# Shaping a Nanobody Interface Against OLC1v1028073C3

The target, OLC1v1028073C3 from Pentapetalae: MGANVSTWQEPNGSSLPPSQKKPQVIAFHSSAKWKVHFEALKQTSKLIVIDFTASWCGPCRYIEPAIYEFAAKYTDVEFVKIDVDELEDVAEEFGVQAMPTFILIKQGKQLDKIVGAKKEELQKKIEKHRV

The starting nanobody (VHH): EVQLVESGGGLVQPGGSLTLSCAASGSTFRIKAYAWYRQAPGKKRELVAGITRGGRAYYMDSVKGRFTISRDNAKNSVYLQMNSLRAEDTAVYYCAAFLEKPPGSDEEKSYWGQGTLVTVSS

Predicted structure:
């Protein structure tokens, strides 16, 4: 019996091959786990989109369906969600001063920053940088 | 069960200043953050500023540098200092409180005040 089948959960919880079930948006609730993940992604050429959000942020909730839509469309892009009330040190490190803020990074280098719930601008920047 | 009461709205001329206050009462121990929203006539309600439990403030671009949000945890109160007011700041301003999720829940709860009118007019 494969224990990995009964206990395995891909980040979104399936073992189906070929898998279309990667996590759409990965939420981090620990600064330590975020830092490990971020350092690992520096070893790739993968674009990371960090969504800095908060429960008190109405515009953040408004744009959230679009973020999940983009995550499903751009499967070569890593979408990450960070709640500024939970991971205050990470929000501070990235200089987040307004909500929502999206930071686009490759190999540890910030490529772009979008402040506000600007769906079209965010999409254009993702398409620009994912290549 | 949280009640929020705003005060401090009124008529002010362009370039003037106003301080809004919001007092929270009831079960305030789970409030993780406060925010100010506003709604201008014919427009959707929009976020103005938010403040975390730790006191870190966040502002929308339209008010950054002019407005300051602060909180007094001992009084369960939140404030919005509005400086350099403009006609486009005319709106009903709402205080909101956002609660921590209970363990194992994805329910997000918020409580809202009745609003206080700010009119910026010559």
């Amino acid at each position: 019996m494969g224990a990995n089948v009964s206990t395995w959960q891909e980040p979104n919880g399936s073992s189906l091959p070929p898998s279309q079930k990667k996590p759409q948006v990965i939420a981090f609730h620990s600064s330590a786990k975020w830092k490990v993940h971020f350092e690992a992604l520096k070893q790739t050429s993968k674009l990371i989109v960090i969504d800095f959000t908060a429960s008190w942020c109405g515009p953040c909730r408004y744009i959230e369906p679009a973020i999940y839509e983009f995550a499903a469309k751009y499967t070569d892009v890593e979408f990450v969600k960070i709640d500024v009330d939970e991971l205050e040190d990470v929000a501070e490190e990235f200089g987040v001063q307004a909500m929502p803020t999206f930071i686009l990074i490759k190999q540890g280098k910030q490529l772009d920053k979008i402040v506000g719930a600007k769906k079209e601008e965010l999409q254009k920047k993702i398409e620009k940088h994912r290549v | 069960e949280v009640q929020l009461v705003e005060s401090g709205g009124g008529l002010v001329q362009p370039g003037g200043s106003l301080t809004l206050s919001c007092a929270a009462s009831g079960s305030t121990f789970r409030i993780k953050a406060y925010a100010w929203y506003r709604q201008a006539p014919g427009k959707k309600r929009e976020l103005v500023a938010g403040i975390t439990r730790g006191g870190r403030a966040y502002y929308m671009d339209s008010v950054k540098g002019r407005f300051t949000i602060s909180r007094d945890n001992a009084k369960n109160s939140v404030y919005l200092q509005m400086n350099s007011l403009r006609a486009e700041d005319t709106a009903v301003y709402y205080c909101a409180a956002f609660l921590e999720k209970p363990p194992g829940s994805d329910e997000e709860k918020s409580y809202w005040g009745q609003g206080t009118l700010v009119t910026v007019s010559s």

The site centered on the target's Trp56, in a loop with Ser55 and Cys57. Nearby lay a target segment running from Val96 to Met99, and an acidic patch where Asp85, Glu88 and Glu92 adjoined Val84. The nanobody approached with all three complementarity-determining regions (CDRs) and part of its framework. Residues are numbered sequentially along each chain, without an antibody numbering scheme.

Each candidate was made from the best design so far, called the baseline, and compared with it. All structures and effects on binding were computed rather than measured, and may be mistaken.

## Binder position 58 in CDR2

The first candidate, Y58W, was predicted to bind more weakly than the baseline. The binder's Tyr58 had rested against the target's Trp56, Val84, Val96, Gln97, Ala98 and Met99, a largely nonpolar surface well suited to an aromatic ring. With tryptophan, the binder could not be placed reliably. The larger ring may have fitted the space poorly.

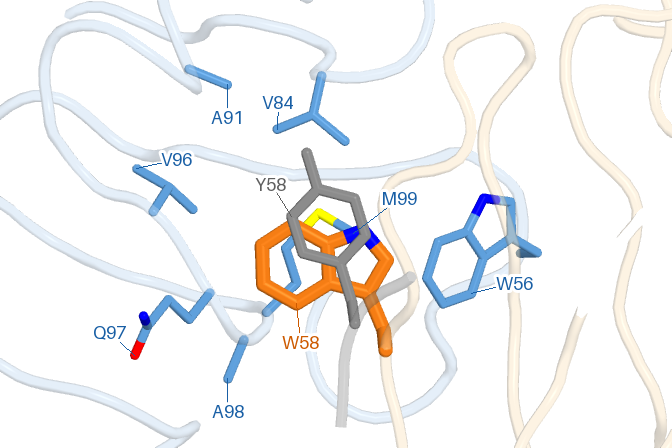
Y58W, with the old side chain in gray, the new one in orange, and target residues including Trp56, Val84 and Met99 in blue. Only one of the repeated predictions is pictured each time, with dashes for its possible hydrogen bonds; only those that persist from model to model count as bonds in the text.

With Y58R, the binder was expected to engage the target less readily. No dependable binding geometry emerged. Arginine is flexible and charged, and probably made a poor replacement for a ring among nonpolar neighbors.

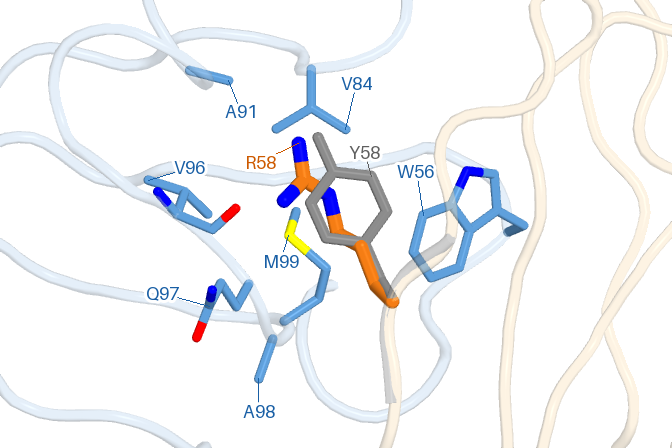
Y58R, overlaid on the earlier pose, near the target's Trp56, Val96 and Met99.

Following G54A and Y58N, predicted binding was reduced. The binder's Gly54 had only grazed the target's Glu88, whereas its Tyr58 had packed extensively, and the candidate's placement was uncertain. A small, polar asparagine would plausibly lose much of that packing, although the added methyl group at position 54 could also have contributed.

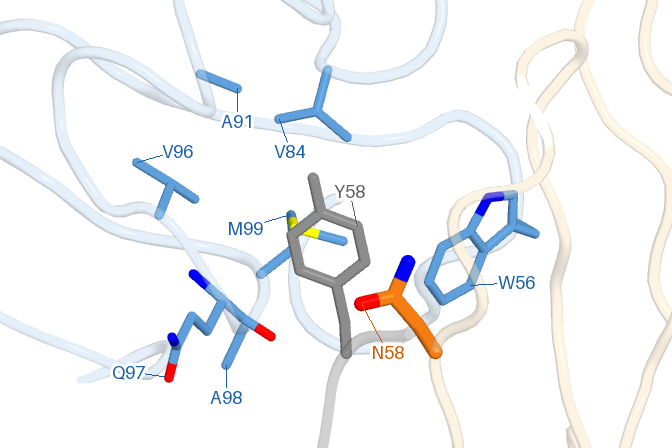
Y58N among the target's Trp56, Val84, Gln97 and Met99.

## The polar rim

The computed effect of K32S on binding was unfavorable. The binder's Lys32, in CDR1, had formed a hydrogen bond with the target's Ser55, and the serine candidate gave no trustworthy complex. Serine can also form hydrogen bonds, but it may have been too short to span the gap.

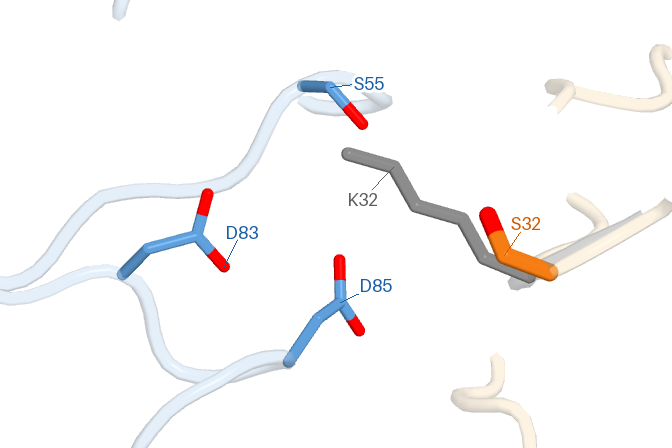
K32S beside the target's Ser55, Asp83 and Asp85.

The candidate carrying T52Y and E108Y was modelled as a weaker binder than the baseline. The binder's Thr52, in CDR2, had lain against the target's Asp85, while its Glu108, in CDR3, had formed a salt bridge with the target's Arg61. Neither tyrosine's contacts could be established. Crowding at position 52 and loss of the charge pair were both possible causes.

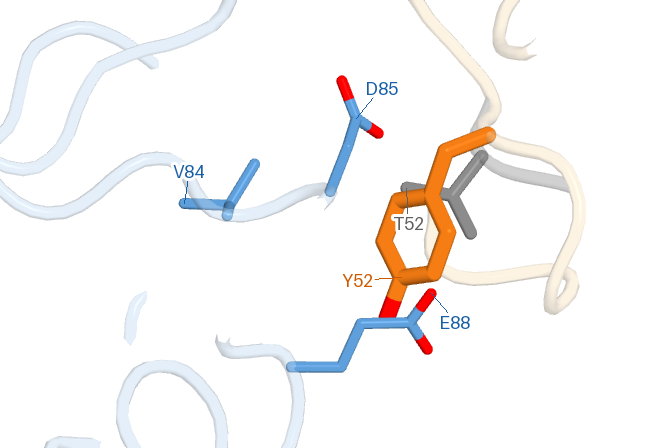
T52Y, overlaid on the earlier pose, near the target's Val84, Asp85 and Glu88.

## Around the target's Trp56 and Gln97

With A35V, the binder was predicted to engage the target more readily, and this candidate became the baseline. The binder's Ala35, in CDR1, had scarcely reached the target's Trp56, but valine packed against it. Its additional methyl groups probably filled a small gap beside the indole ring. Elsewhere, the binder's Lys32 gained contact with the target's Asp85, and its Arg56 gained a hydrogen bond to the backbone of the target's Val96.

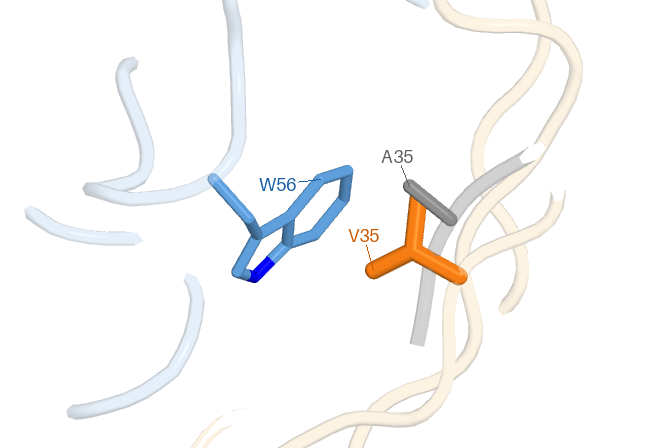
A35V next to the target's Trp56.

Following Y59L, predicted binding was greatly enhanced, and leucine was carried forward alongside Val35. Both before and after, this CDR2 position formed a backbone-to-backbone hydrogen bond with the target's Gln97, so the contacts did not explain the gain. Such a bond does not involve the side chain, and leucine may have acted indirectly through the local shape of the binder.

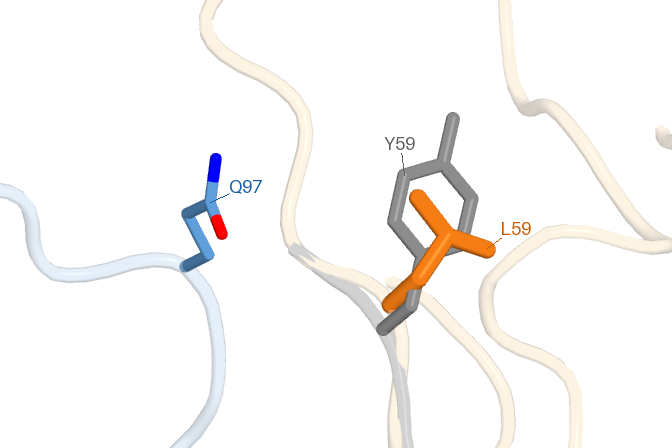
Y59L and the target's Gln97, with the old binder overlaid on the new pose.

The computed effect of Y58E with L59M was strongly unfavorable. In the baseline, the binder's Tyr58 had packed against target residues including Trp56, Val84 and Met99, and its Leu59 had held the backbone bond to the target's Gln97. The candidate had no reliable docking arrangement. Burying a carboxylate against nonpolar groups is costly, which made glutamate the likelier cause, but methionine was not tested alone.

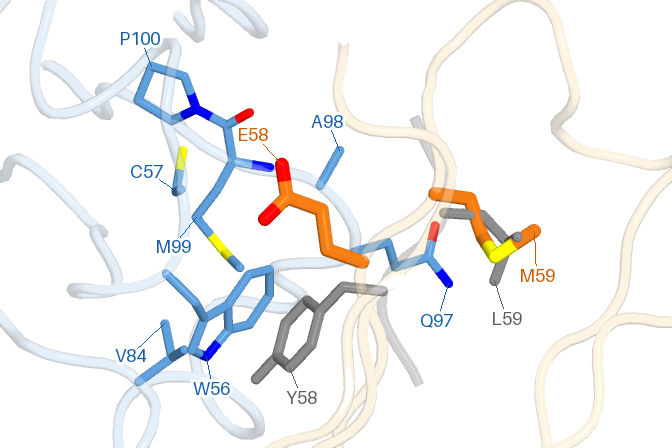
Y58E and L59M, overlaid on the earlier pose, near the target's Trp56, Gln97 and Met99.

## CDR3 and the CDR2 turn

The E108D candidate and the baseline were predicted to bind about equally well, and glutamate was retained. By this stage the binder's Glu108 formed a hydrogen bond with the target's Ser55. Aspartate, shorter by a methylene group, made no persistent contact with the target. The hydrogen bond therefore seemed to contribute little, as is common where water can replace a polar partner.

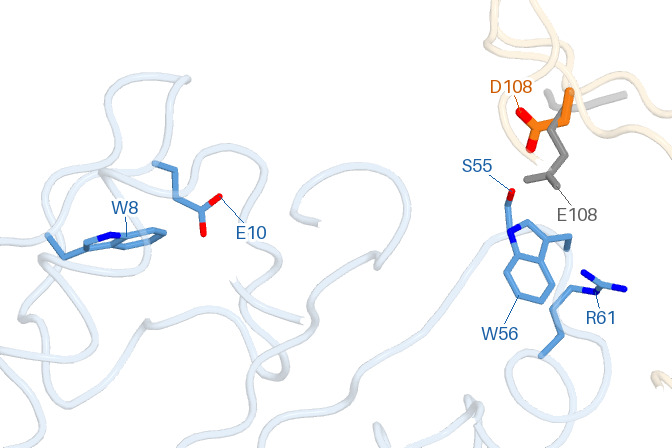
E108D with target residues including Ser55, Trp56 and Arg61.

With R56N and F98Y, the binder was expected to engage the target more readily, and both substitutions entered the baseline. In CDR2, the binder's Arg56 had lain against the target's Glu88 and Glu92, forming a salt bridge with the latter. Asparagine instead formed a hydrogen bond with the backbone of Glu88. In CDR3, tyrosine packed against the target's Trp56 as phenylalanine had done.

The binder also shifted on the target. Its Lys32 gained a salt bridge with the target's Asp85, and its Thr52 gained packing against the target's Val84 and Asp85. Hydrogen bonds were lost between the binder's Tyr37 and the target's Gly58 backbone, and between the binder's Lys64 and the target's Gln97. The shorter residue at position 56 may have allowed a closer fit to the acidic patch, although this candidate alone could not separate the two substitutions.

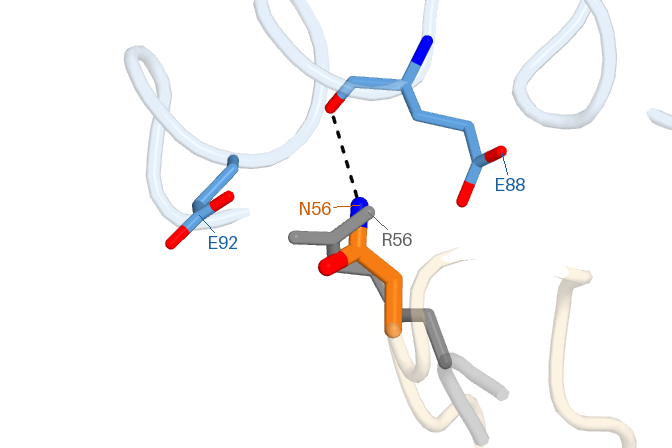
R56N beside the target's Glu88 and Glu92.

Following T52L and D106W, predicted binding was sharply reduced. The binder's Thr52 had fitted against the target's Val84, Asp85 and Glu88, with a hydrogen bond to Glu88, while its Asp106, in CDR3, had no lasting target contact. The new complex was too uncertain to interpret. Leucine adds bulk and lacks a hydroxyl group, which could account for the decline, but the tryptophan could not be ruled out.

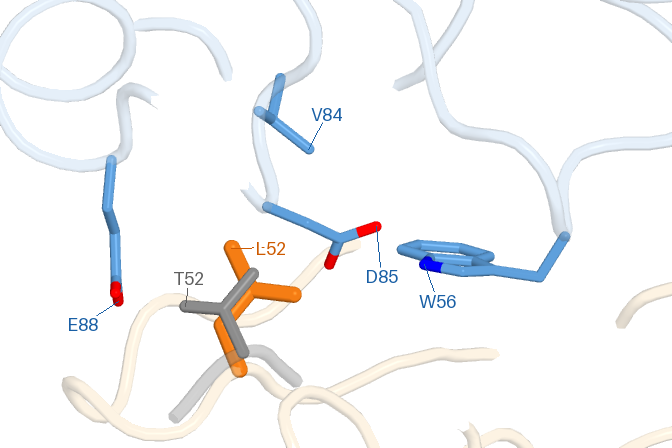
T52L among the target's Trp56, Val84, Asp85 and Glu88.

## Side chains against the indole ring

The modelled effect of Y98R with D106I on binding was unfavorable. Arginine at binder position 98 still packed against the target's Trp56, and position 106 made no consistent target contact in either form, so the contacts offered no clear explanation. An aromatic ring may have suited the indole better, or isoleucine may have disturbed CDR3.

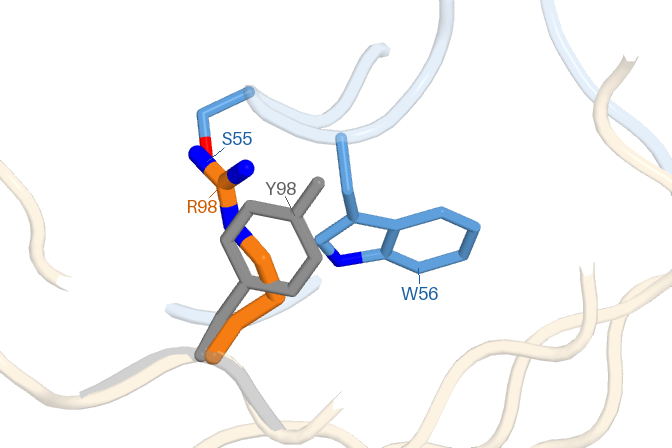
Y98R beside the target's Ser55 and Trp56.

The V35Y candidate was predicted to bind far more weakly than the baseline. The binder's Val35 had packed against the target's Trp56, whereas tyrosine left the binder without a well-defined position. Taken with the alanine result, this suggested a space of limited size, which alanine underfilled, valine fitted and tyrosine overfilled.

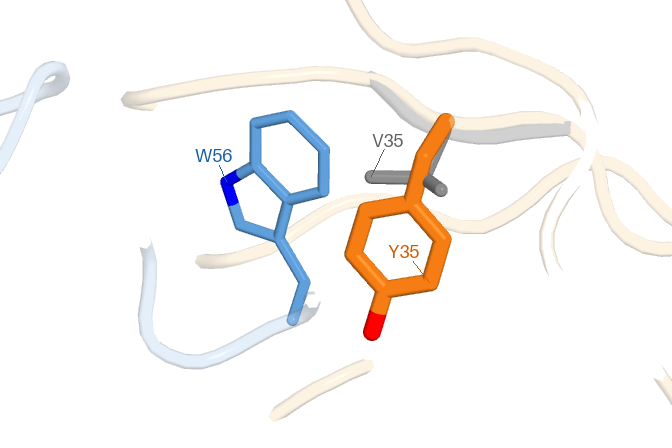
V35Y, overlaid on the earlier pose, next to the target's Trp56.

## The CDR2 face

With N56R, the binder was expected to engage the target much less readily. Asparagine's hydrogen bond to the target's Glu88 backbone gave way to arginine packing against the target's Glu92. The binder's Lys32 lost its salt bridge with the target's Asp85, and its Thr52 lost packing against the target's Val84 and Glu88.

Because the binder's Tyr98 remained, this reversal isolated position 56 and pointed to asparagine as the main source of the earlier joint gain. A positive charge might seem the natural match for an acidic patch, but here the fit of neighboring residues apparently mattered more.

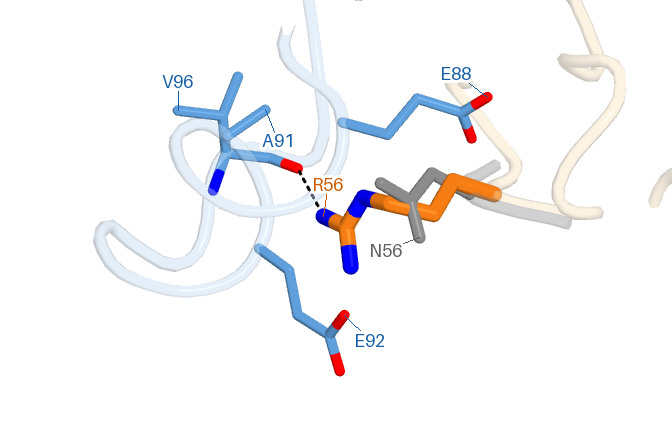
N56R near the target's Glu88, Ala91, Glu92 and Val96.

Following T52R and N56R, computed binding was greatly reduced. The binder's Thr52 and Asn56 had both formed hydrogen bonds with the target's Glu88, and the candidate yielded no credible bound arrangement. Two long side chains may have crowded the patch. However, N56R alone had already caused a large predicted loss, so the share due to T52R was unknown.

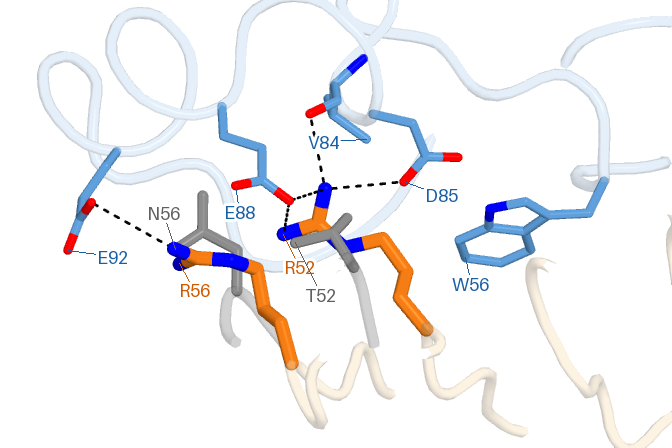
T52R and N56R with target residues including Val84, Asp85, Glu88 and Glu92.

The predicted effect of G50R with Y58E was strongly unfavorable. The binder's Gly50 had lightly brushed the target's Trp56, and its Tyr58 had covered the adjoining nonpolar surface. The candidate's contacts could not be assigned with confidence. Both substitutions would bring charge near the indole, and arginine may have found little room where glycine had been, but their effects were not separated.

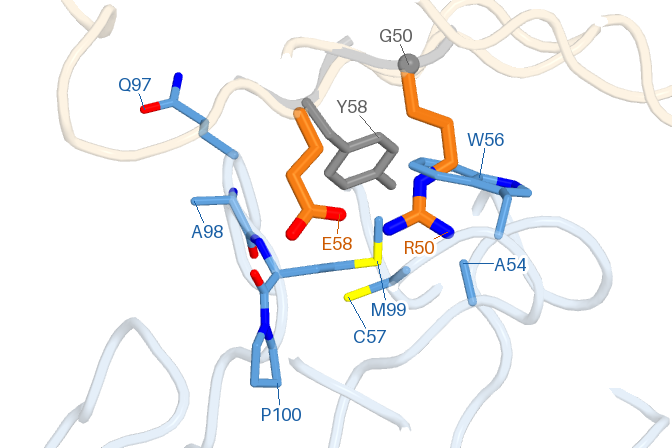
G50R and Y58E, overlaid on the earlier pose, near the target's Trp56, Gln97 and Met99.

## The interface as a whole

The best design carried A35V, R56N, Y59L and F98Y. It was predicted to bind far better than the starting nanobody, and its interface was modelled with confidence.

Its sequence: EVQLVESGGGLVQPGGSLTLSCAASGSTFRIKAYVWYRQAPGKKRELVAGITRGGNAYLMDSVKGRFTISRDNAKNSVYLQMNSLRAEDTAVYYCAAYLEKPPGSDEEKSYWGQGTLVTVSS

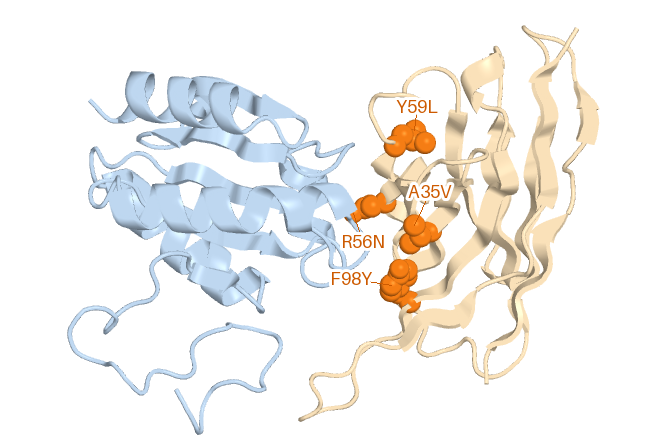
The final complex, with the target in pale blue, the binder in pale orange, and side chains that differ from the start as orange spheres.

The predictions favored a close-fitting, largely nonpolar surround for the target's Trp56, supplied by the binder's Ala33, Val35, Leu47, Tyr58 and Tyr98. Position 35 did best with a small branched side chain, and position 98 accommodated either phenylalanine or tyrosine. Every candidate that replaced Tyr58 fared worse. Next to it, leucine was much preferred to tyrosine at position 59, whose backbone bonded to the target's Gln97.

At the target's acidic patch, the predictions favored short polar side chains, with the binder's Asn56 and Thr52 bonding to the target's Glu88. The evidence was firmer for Asn56, since Thr52 was never changed alone. The binder's Lys32 supplied a long, positive side chain that reached the target's Ser55 and Asp85, while position 108 accepted either acidic residue. The predictions argued against tyrosine at binder position 35, serine at 32, arginine at 56, and charge or extra bulk at 58, and more tentatively against large side chains at 50 and 52.